Researcher: The target is a cupin from Gammaproteobacteria: MAKPKNRADLPEGFTYRGTLPTDPNGVELMLEGWDAGTSEPPHCHPGDDMTVMSQGEMHVQFYVVENNKLVKDGPVEIYKQGETAYIRKGQIHSVNYVNTCKLVYVHNGAFDFIESELPMADDA

The starting nanobody, numbered sequentially along its chain, is: EVQLVESGGGLVQPGGSLTLSCAASGFTVSSMLMAWYRQAPGKKRELVAGITQNSQTFYMDSVKGRFTISRDNAKNSVYLQMNSLRAEDTAVYYCAAVDVTPDLEEYWGQGTLVTVSS

Modeller: All structures and binding outcomes here are computed predictions, not measurements.

Researcher: How do the binder mutations N54S and Q56F affect binding strength?

Modeller: In CDR2, N54 hydrogen-bonds to the target's G82 backbone, and Q56 to target T84 and Y86. Predicted binding strength decreases. The mutant cannot be placed reliably; losing those polar contacts may be responsible.

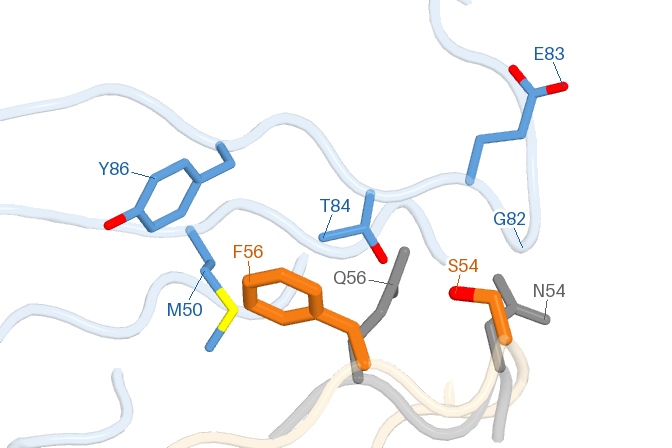
Q56F and N54S near target G82, T84 and Y86, with old side chains gray, new ones orange and target residues blue. The close-ups each come from a single predicted structure, whose polar contacts are dashed; the description keeps to bonds found in a majority of the models.

Researcher: What happens to affinity with N54D, F58L and E106L?

Modeller: N54 bonds to target G82, F58 in CDR2 rests on target M50 and V106, and E106 in CDR3 hydrogen-bonds to target T19. Predicted affinity rises, making this the running best. The pose shifts: D54 bonds to target T84, L106 lies against T19, and L58 adds target D48, D49, Y86 and H107. Leucine may settle where the ring cannot, though the three mutations are not separated here.

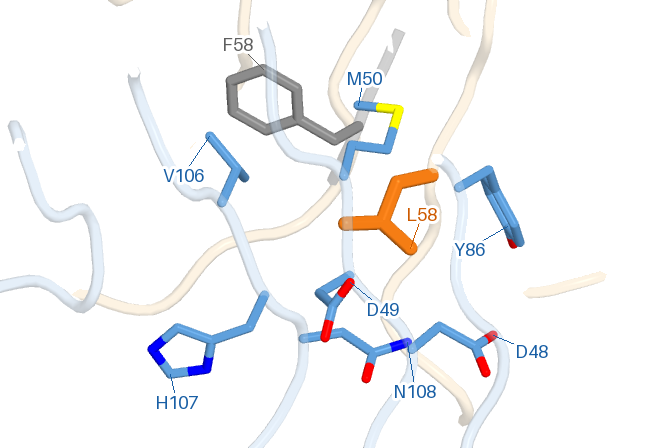
F58L among target D48, M50, Y86 and V106.

Researcher: Is a mutant with T52M, D54Y and V100M worse than the running best?

Modeller: T52 in CDR2 touches target M50, V52 and T84, D54 bonds to T84, and V100 in CDR3 meets target V52 and S54. Yes, predicted binding is far worse. No dependable pose emerges, perhaps because three larger side chains crowd the target's strands.

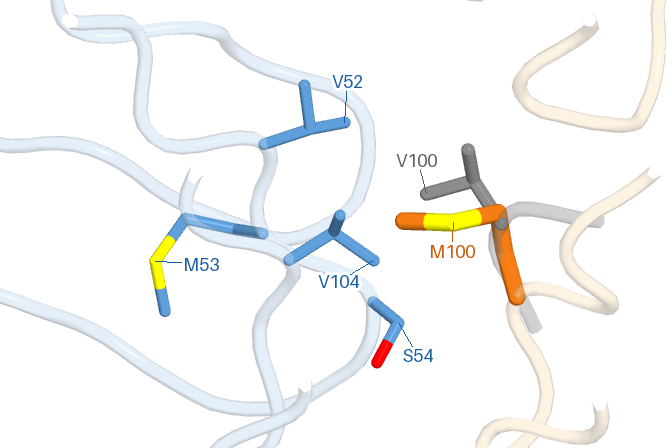
V100M beside target V52 and S54.

Researcher: What is the impact of T57I and V100I?

Modeller: T57 in CDR2 only grazes target M50 and Y86, while V100 sits against target V52 and S54. Computed binding strength increases, and both mutations carry forward. The isoleucines keep the same partners, while binder T52 and D54 gain hydrogen bonds to target T84, and L58 reaches target N108. Slightly more nonpolar bulk may seat the loops better, but either mutation could be responsible.

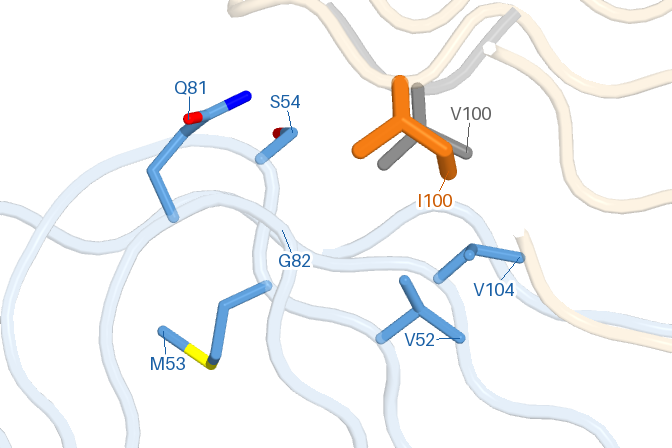
V100I near target V52, S54 and Q81.

Researcher: How does affinity respond to Q53R, D54P and I100L?

Modeller: Q53 in CDR2 brushes target G82, D54 bonds to target T84's side chain and backbone, and I100 contacts target V52 and S54. Predicted affinity falls. R53 makes only glancing contact, P54 has no steady partner, and L100 loses S54. Binder D61 also approaches the like-charged target D48. Lost contacts and repulsion could both contribute.

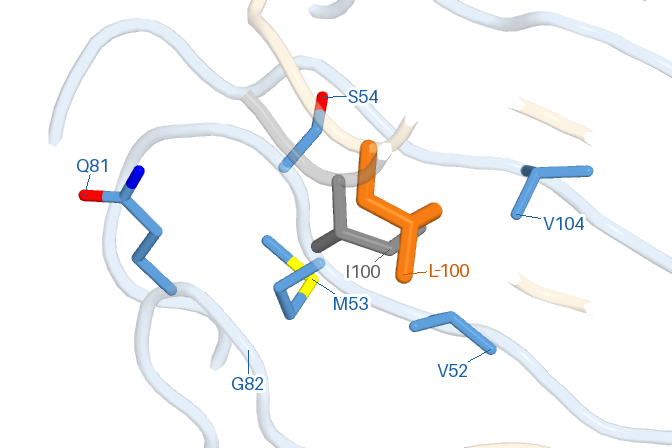
I100L beside target V52 and S54.

Researcher: Does D54K with L58K bind worse than the running best?

Modeller: D54 bonds to target T84, and L58 nestles among target M50, Y86 and V106. Yes, it is predicted to be far worse. Its placement is uncertain, but burying a charge in that largely nonpolar patch is probably costly, despite target D48 and D49 nearby.

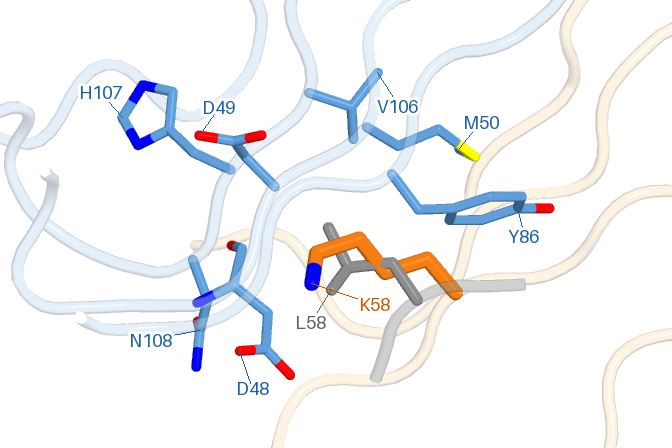
L58K among target D48, D49, M50, Y86 and V106.

Researcher: What does Q53Y alone do to binding strength?

Modeller: Q53 only skims target G82. Modelled binding strength decreases. Y53 lies against G82 and bonds to its backbone, but binder T52 and D54 each lose a hydrogen bond to target T84, and binder D61 nears target D48. The new contact seems to come at its neighbours' expense.

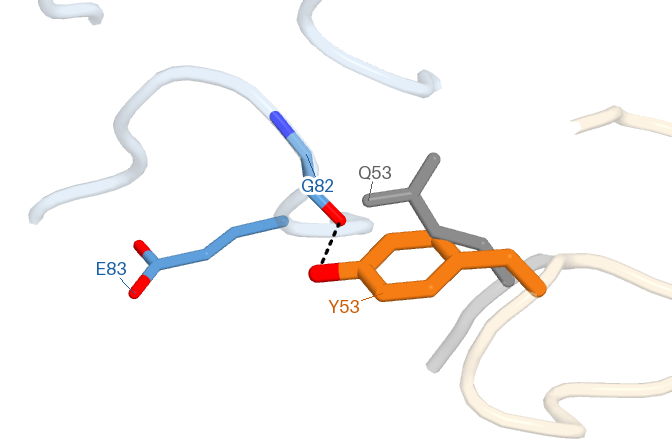
Q53Y beside target G82 and E83.

Researcher: What happens to affinity with the reversion D54N?

Modeller: D54 bonds to the side chain and backbone of target T84. Predicted affinity holds about steady, and D54 stays. N54 bonds to the target's G82 backbone, while binder Q56 replaces T52 in bonding to T84. These polar arrangements appear interchangeable, suggesting that N54D does not drive the earlier gain.

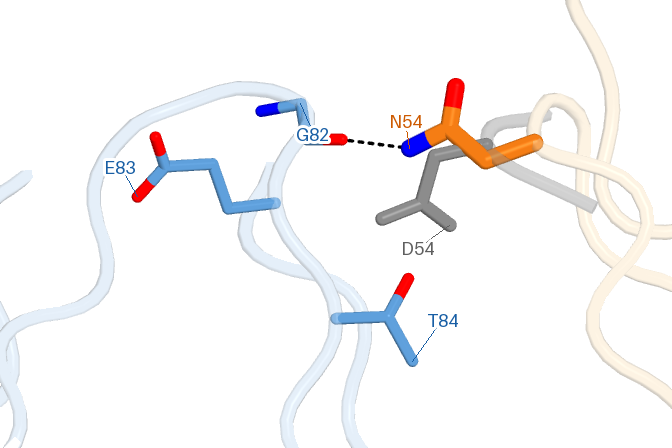
D54N near target G82, E83 and T84.

Researcher: Is the D54G and V98Y mutant a weaker binder?

Modeller: D54 bonds to target T84, and V98 in CDR3 sits against target L31 and V104. Yes, it is predicted to be far weaker, with no clear binding pose. Tyrosine may overfill a tight nonpolar site, while glycine removes a polar side chain and could loosen CDR2.

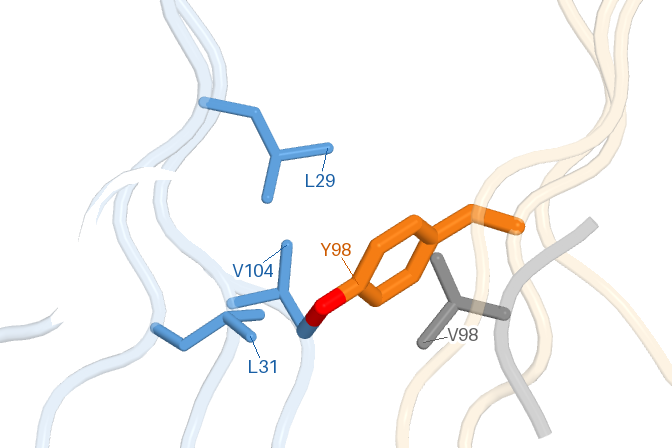
V98Y near target L29, L31 and V104.

Researcher: How do L58Y, P102T and E105W change binding strength?

Modeller: L58 occupies the patch around target M50. In CDR3, P102 touches target Q55 and bonds through its backbone to target K102, while E105 grazes target R17. Predicted binding strength drops sharply. The pose is unresolved, so blame is hard to assign, though a ring at 58 may fit poorly.

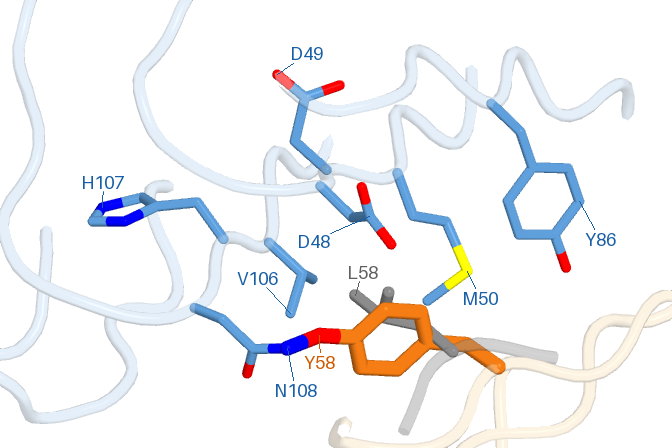
L58Y among target M50, Y86 and V106.

Researcher: Where does affinity go with L106M?

Modeller: In the running best, binder L106 leans on target L29. Computed affinity falls. M106 keeps L29 and adds target T19, but binder L47 loses target N108, and P102 loses its bond to target K102. The longer, more flexible chain may unsettle the fit, though the contacts give no clear cause.

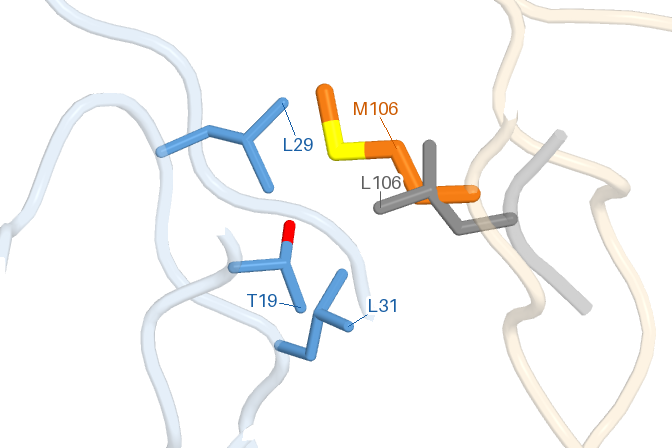
L106M near target T19, L29 and L31.

Researcher: Is the reversion L58F worse than the running best?

Modeller: L58 contacts target D48, D49, M50, Y86, V106, H107 and N108. Yes, predicted binding is far worse. F58 retains only M50 and V106, and the binder's framework loses contacts too: Y37 with target E28 and L29, and L47 with V106. This single mutation suggests that leucine's shape lets the wider surface fit closely.

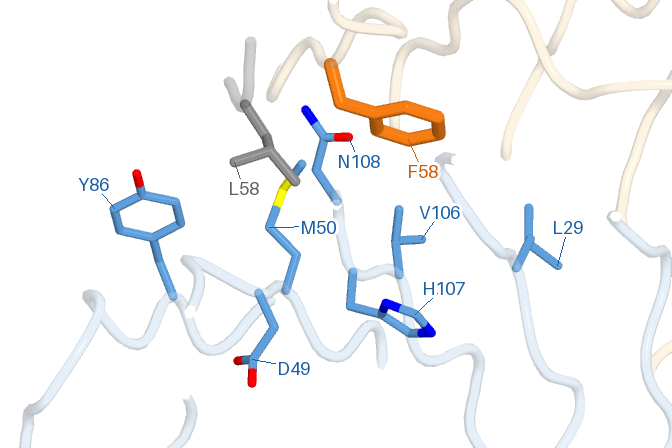
L58F near target L29, M50, Y86 and V106.

Researcher: What effect does E105P have on binding strength?

Modeller: E105 makes only faint contact with target R17. Predicted binding strength increases, giving a new running best. P105 is just as peripheral, but binder L104 gains target V104, while P102 loses its bond to target K102. Proline may hold CDR3 in a useful shape, and that bond looks dispensable.

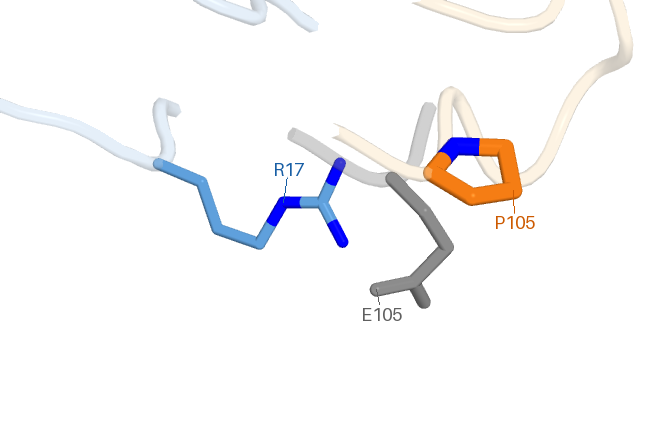
E105P beside target R17.

Researcher: With P105 in place, what does L58F do to affinity?

Modeller: L58 still fills the patch around target M50, Y86 and V106. Predicted affinity falls steeply. F58 again keeps only M50 and V106, and binder Y37 loses target E28 and L29. Gains elsewhere, including a bond from binder D61 to target N108, apparently cannot compensate.

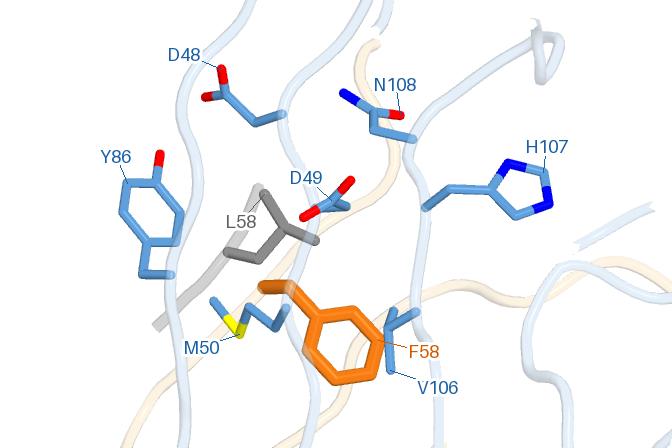
L58F among target D48, M50, Y86 and V106.

Researcher: Is a mutant carrying T52Y, V98L and T101H worse at binding?

Modeller: T52 touches target M50 and V52 and bonds to T84, V98 meets target L31 and V104, and the backbone of T101 in CDR3 bonds to target S54. Yes, it is predicted to be much worse. No trustworthy pose results; enlarging closely fitted residues may push the surfaces apart.

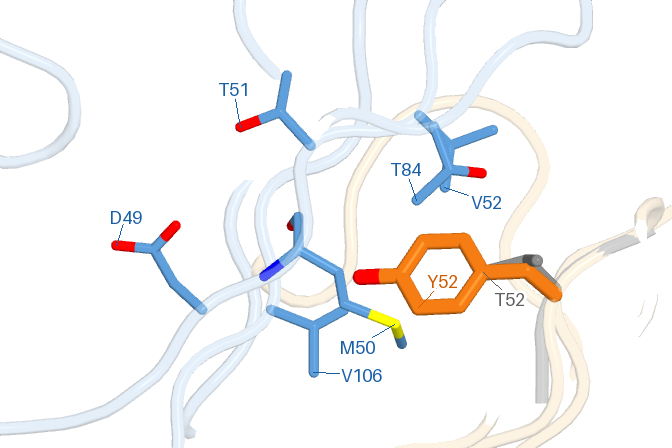
T52Y, overlaid on the earlier design's pose, near target M50, V52 and T84.

Researcher: How does binding strength respond to Y59T and T101S?

Modeller: Both residues hydrogen-bond through their backbones, Y59 in CDR2 to target N108 and T101 to target S54. Modelled binding strength decreases greatly. Both bonds survive; binder D61 gains a bond to N108, L47 loses N108, and L104 loses target K102. These modest changes do not explain so large a drop, although the original side chains may support the loops.

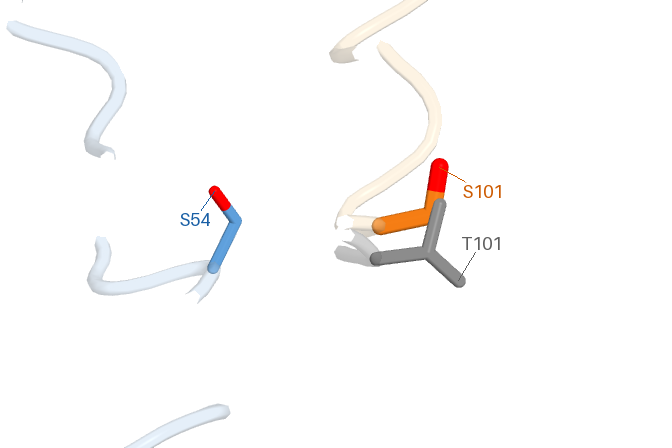
T101S beside target S54.

Researcher: Which design is best overall?

Modeller: The one carrying N54D, T57I, F58L, V100I, E105P and E106L. It has a confidently modelled interface and is predicted to bind far better than the start. Its sequence is: EVQLVESGGGLVQPGGSLTLSCAASGFTVSSMLMAWYRQAPGKKRELVAGITQDSQILYMDSVKGRFTISRDNAKNSVYLQMNSLRAEDTAVYYCAAVDITPDLPLYWGQGTLVTVSS

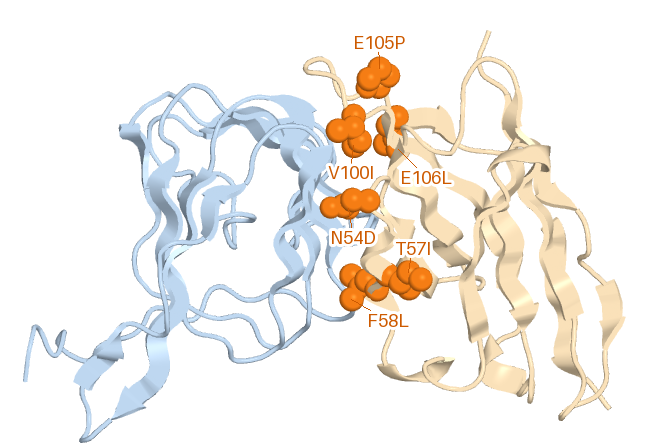
The final complex, with the target pale blue, the binder pale orange and side chains that differ from the start as orange spheres.

Researcher: What does this target want from a binder?

Modeller: The predictions favor compact nonpolar side chains against its strands. The clearest is leucine at binder position 58, among target M50, Y86 and V106. Binder V98, I100, L104 and L106 cover the surface around target L29, L31, V52 and V104, with framework Y37 and L47 extending the interface. Small polar residues suit the edge at target G82 and T84: threonine at binder 52, and aspartate or asparagine at 54. Proline is favored at 105, probably for loop shape.

The predictions disfavor phenylalanine at 58, tyrosine at 53 and methionine at 106. Evidence from combined mutations alone also cautions against lysine or tyrosine at 58, added bulk at 52 or 98, and trimming Y59 and T101 together.